Q: What are the target and the starting binder?

A: The target is a lipocalin-like domain-containing protein from Flavobacteriaceae: MKKYFLSVFSLVLLLAACSTDGDDNNEANDASSLVGTWAMTDVRFDDDPNNTSLNLADEIVDALVMENCFLVNFTFNADGTASADNKVNYLEVNAGPNGLDVPCPTQSDIESTLWSLNGNQLTFINDNQEEETITIQLDGNTLIIAGEDIDANNYTGAEVVFTKQ

The starting design is an 80-residue minibinder: QKKESPKAQLPMALFLKDNFKRSGKTKEEKFEIILAILKREFDSFEEALEFLEENEEIFIEIFGNKESYNEFKEIFRRSQ

Q: Where do they meet?

A: Binder helices 1 and 2 cover a largely hydrophobic target surface, including Phe45, Leu56, Ile60, Leu91, Val93 and Leu100, with acidic Asp47 and Glu59 nearby. The structures and changes in binding described here are all predictions, not measurements.

Q: What does Ala8Asn do in binder helix 1?

A: It scores level with the starting design and is not kept. Alanine rests against target Phe45, while asparagine finds no steady partner and the binder shifts, so that small contact seems dispensable.

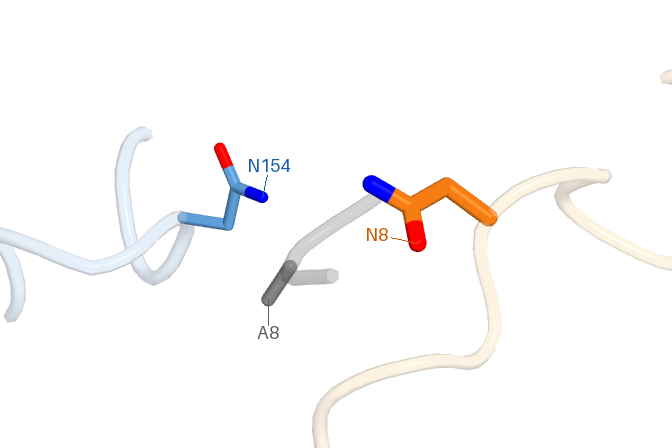
Ala8Asn near target Asn154, with the old binder overlaid on the new pose, the old side chain gray, the new one orange and the target's residues blue. Each close-up shows one of several predicted models, with close polar atoms joined by dashes; the text goes by what most predictions agree on, which may be fewer bonds.

Q: And Pro11Arg, in the same helix?

A: It scores far above the start and becomes the best design so far. Proline only grazes target Tyr155, whereas arginine lies against target Phe45 and forms a salt bridge with Asp47 as the pose shifts. Those contacts probably help, as may removing a proline, which tends to disrupt helices.

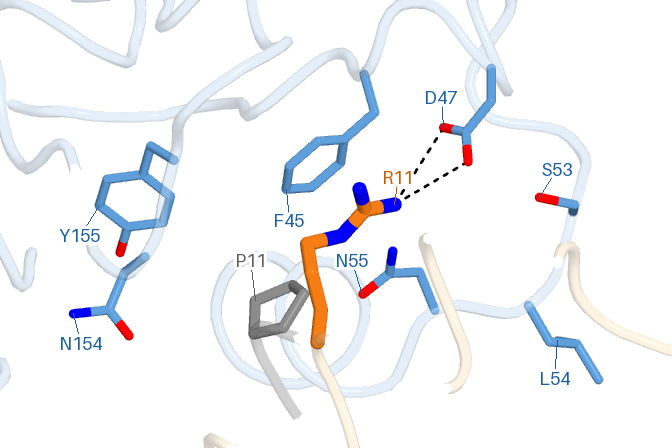
Pro11Arg with target Phe45, Asp47 and Tyr155.

Q: What about Phe15Ile, further along?

A: This variant scores far below the best design so far. Phenylalanine spans target Leu56, Ile60, Leu91 and Val93, but isoleucine meets only Ala57. The shorter, branched side chain apparently cannot fill this hydrophobic patch.

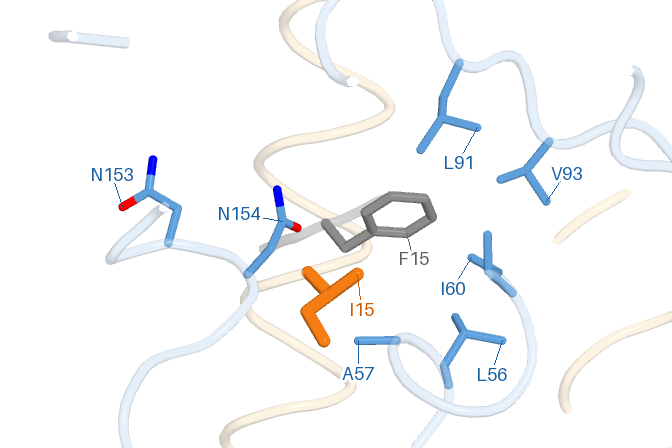
Phe15Ile with target Leu56, Ala57, Ile60, Leu91 and Val93.

Q: And Phe15Leu?

A: It scores below, though by less. Leucine touches target Ala57 and retains Ile60, but loses the ring's other partners. Hydrophobicity alone seems insufficient without the ring's breadth, and Phe15 stays.

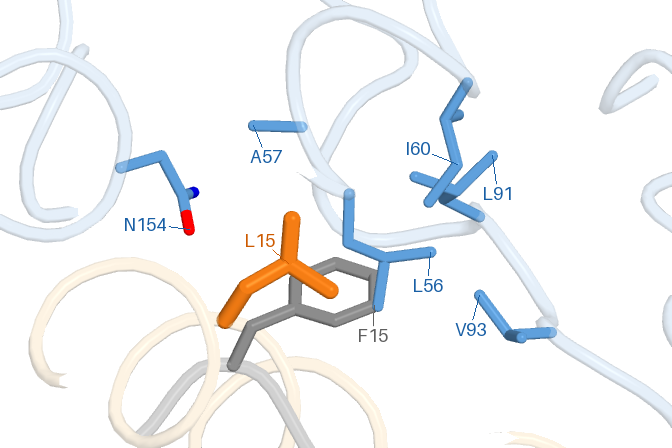
Phe15Leu with target Ala57, Ile60, Leu91 and Val93.

Q: How does Arg40Phe fare in helix 2?

A: It scores about the same, so Arg40 remains. Arginine's salt bridge to target Glu59 and packing on Leu100 give way to packing on Asn98 and Gly99. Binder Lys2 now pairs with Glu59, which may compensate.

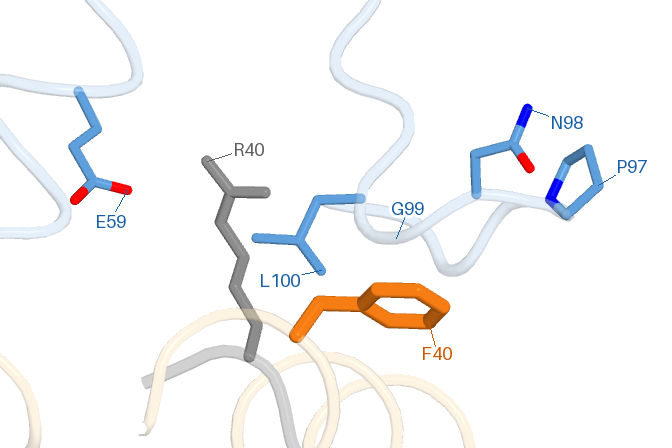
Arg40Phe with target Glu59, Asn98, Gly99 and Leu100.

Q: What happens with Ile33Val and Ala36Val together, also in helix 2?

A: The pair scores above the best design so far, and both carry forward. Val33 keeps isoleucine's contacts with target Val93, Asn94 and Ala95, while Val36 adds target Leu100 to alanine's contact with Gly99. A snugger fit against this loop is plausible, but neither substitution can be credited alone.

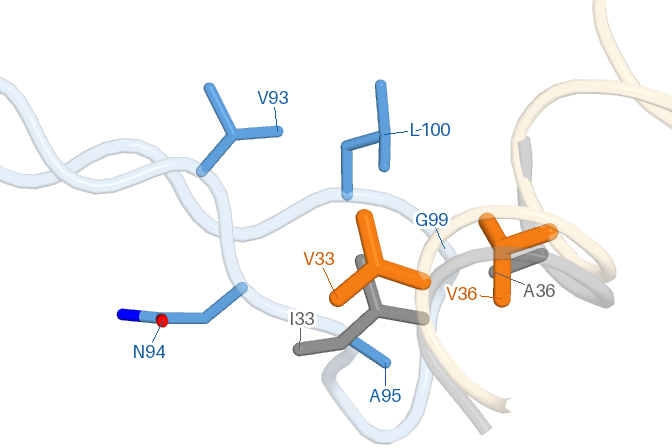
Ile33Val and Ala36Val with target Val93, Asn94, Ala95, Gly99 and Leu100.

Q: And Val33Ile with Val36Trp?

A: That combination scores far below, and both valines stay. Each position keeps its partners, but binder Arg40 loses target Leu100. Tryptophan may crowd the loop, although the paired change leaves the cause uncertain.

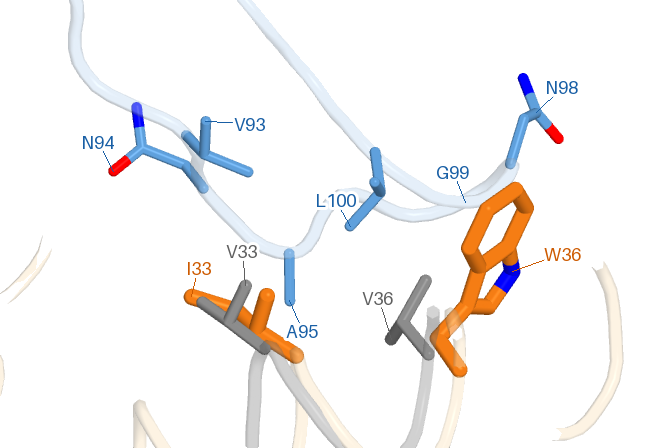
Val33Ile and Val36Trp with target Val93, Ala95, Gly99 and Leu100.

Q: What does Phe20Trp do in helix 1?

A: It also scores far below the best design so far. Either ring barely reaches target Val93, yet with tryptophan, binder Phe15 loses target Leu56 and Val93. The extra bulk may disturb the binder's own packing and so its interface.

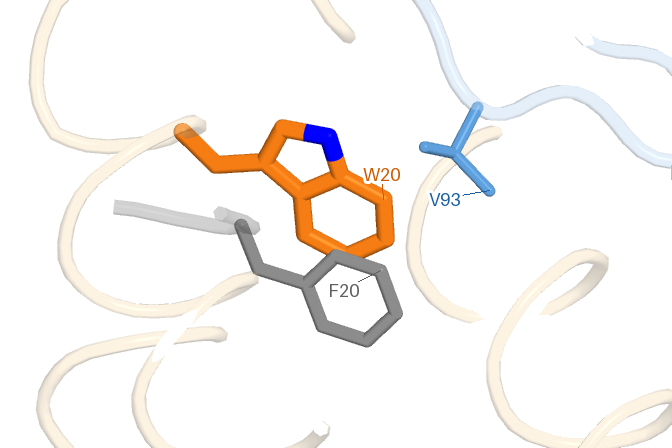
Phe20Trp with target Val93.

Q: What about Ala8Met?

A: The variant scores about even and is set aside. Alanine now only brushes target Asp47, while methionine lies against Phe45, Asp47 and Asn55. The added contact brings no predicted gain in binding.

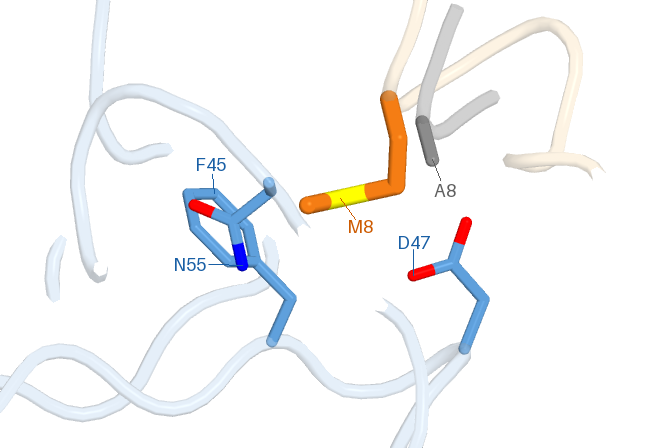
Ala8Met with target Phe45, Asp47 and Asn55.

Q: And Ala8Tyr with Asp18Asn, both in helix 1?

A: Together they score below, and neither is kept. Tyrosine gains a hydrogen bond to target Asp47 and packs on Leu54, but Asn18 lacks aspartate's hydrogen bond to target Asn153. Binder Met12 also leaves target Leu56. Either substitution could be responsible.

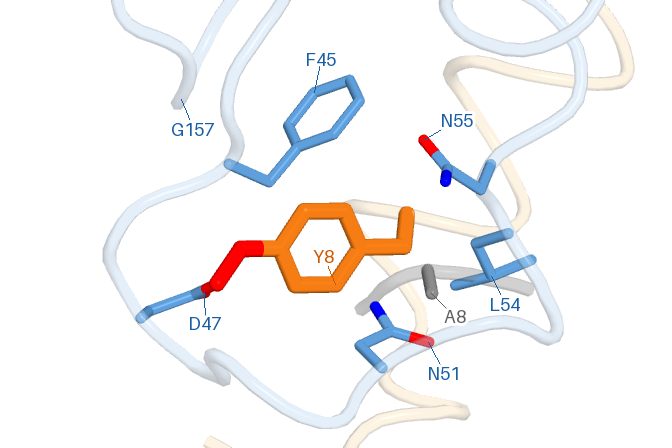
Ala8Tyr with target Phe45, Asp47 and Leu54.

Q: How does Arg11Leu compare?

A: It scores below the best design so far, so arginine stays. Leucine keeps target Phe45 and adds Tyr155, but loses the Asp47 salt bridge, and the pose shifts. A purely aliphatic side chain may suit this partly polar spot less well.

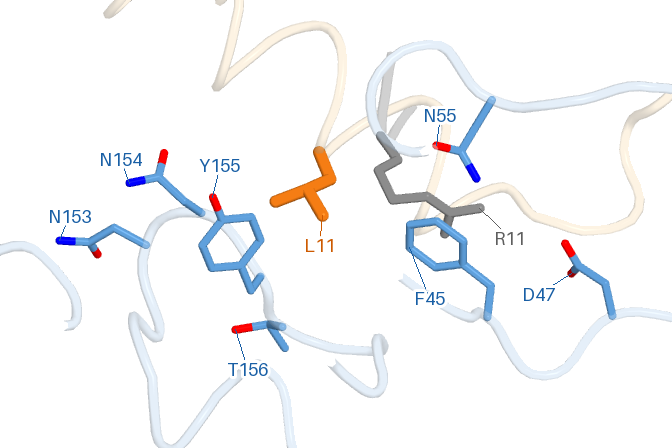
Arg11Leu with target Phe45, Asp47 and Tyr155.

Q: What about Lys2Gln, in the binder's N-terminal loop?

A: It scores much the same and is not adopted. Lysine's hydrogen bond to target Thr52 fades to a slight touch, suggesting that this bond matters little.

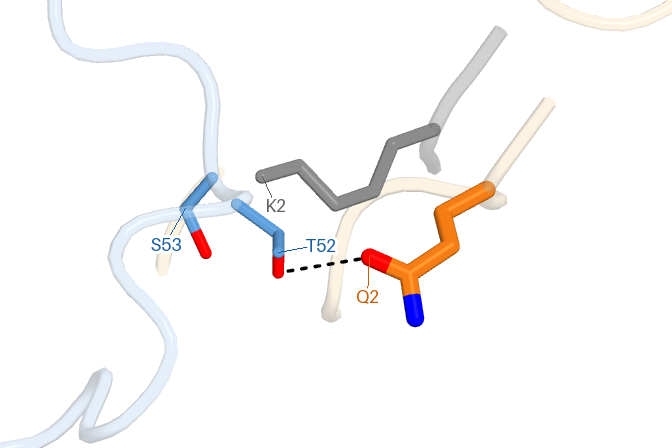
Lys2Gln with target Thr52 and Ser53.

Q: And Asn19Ala, in helix 1?

A: This too scores level, and Asn19 stays. Asparagine's hydrogen bond to the backbone of target Leu91 disappears, leaving alanine without a steady contact. A new salt bridge between binder Lys7 and target Asp47 may offset the loss.

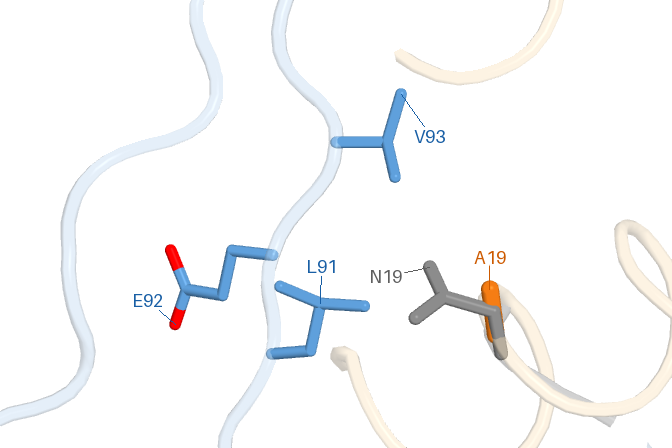
Asn19Ala with target Leu91, Glu92 and Val93.

Q: What happens with Lys25Glu, in the loop after helix 1, plus Arg40His?

A: The variant scores far below and is dropped. Lys25 hydrogen-bonds to target Asn94 and the Val93 backbone, and Arg40 pairs with target Glu59, but the new complex cannot be placed reliably. Losing positive charge against an acidic target may hurt, though the two effects cannot be separated.

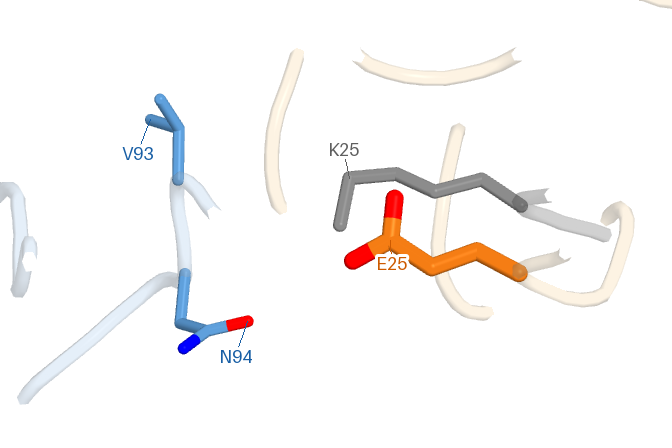
Lys25Glu with target Val93 and Asn94.

Q: And Lys25Arg alone?

A: It scores below the best design so far, so lysine remains. Arginine keeps the charge and the hydrogen bonds to target Val93 and Asn94, so its own contacts do not explain the drop.

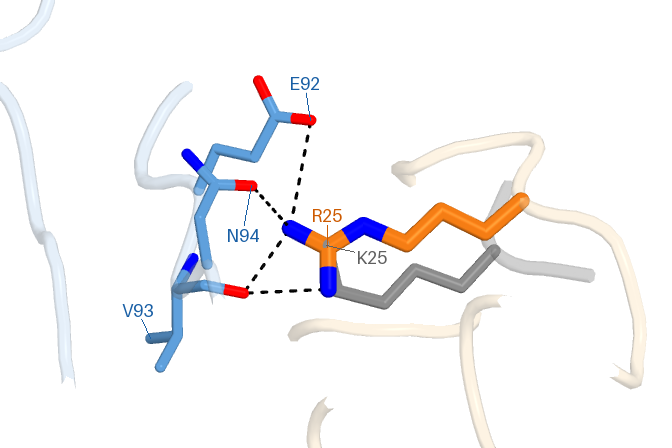
Lys25Arg with target Glu92, Val93 and Asn94.

Q: What does Glu4Pro do in the N-terminal loop?

A: It scores above and becomes the best design so far. Proline still packs on target Leu54 but loses glutamate's hydrogen bond to that residue's backbone, which binder Lys3 now bonds through its own backbone. Proline may steady the loop, and it removes a negative charge near an acidic surface.

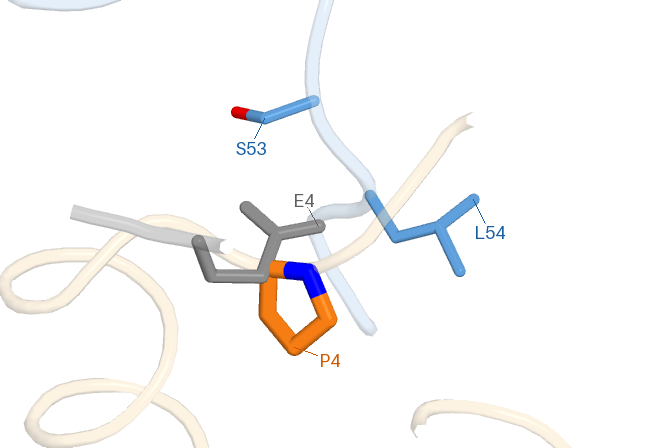
Glu4Pro with target Ser53 and Leu54.

Q: And Arg11His?

A: Histidine scores above arginine and is kept. It gives up the salt bridge to target Asp47 and a hydrogen bond to Asn55, and packs on Phe45 and Tyr155, while binder Ser5 hydrogen-bonds to Asp47. Leucine reaches the same aromatics, so histidine's flat, polar ring may be what helps, though the leucine variant also lacks Pro4.

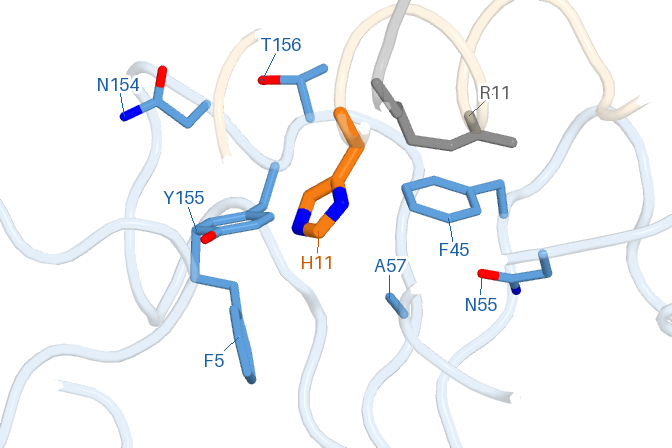
Arg11His with target Phe45, Asn55 and Tyr155.

Q: Which design is best overall?

A: The one carrying Glu4Pro, Pro11His, Ile33Val and Ala36Val, which scores far above the start and has a confidently predicted interface: QKKPSPKAQLHMALFLKDNFKRSGKTKEEKFEVILVILKREFDSFEEALEFLEENEEIFIEIFGNKESYNEFKEIFRRSQ

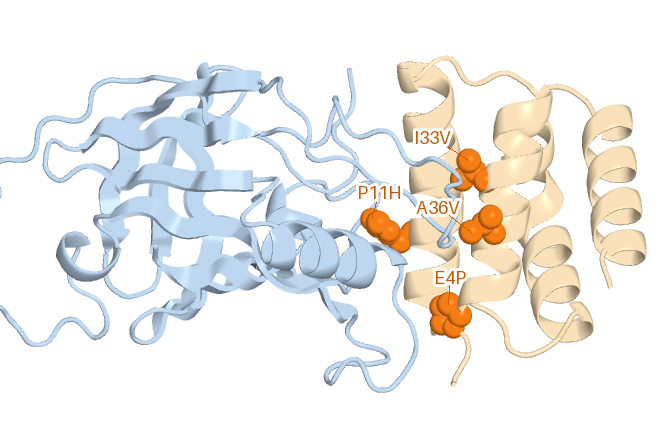
The final complex, with the target pale blue, the binder pale orange and side chains that differ from the start as orange spheres.

Q: What does this target want from a binder?

A: The predictions favor a broad aromatic ring at binder position 15, over target Ile60, Leu91 and Val93, with binder Met12 and Ile37 covering target Leu56. At position 11 they favor a side chain with a flat, polar group against target Phe45, histidine most of all. Compact valines at 33 and 36, as a pair, suit the target loop from Val93 to Leu100, with lysine at 25 bonding to its edge. Proline at 4 suits target Leu54.

Binder positions 2, 8, 19 and 40 each tolerate at least one single substitution. The predictions disfavor isoleucine or leucine at 15, proline or leucine at 11, tryptophan at 20 and arginine at 25. They also disfavor Ile33 with Trp36, Tyr8 with Asn18, and Glu25 with His40.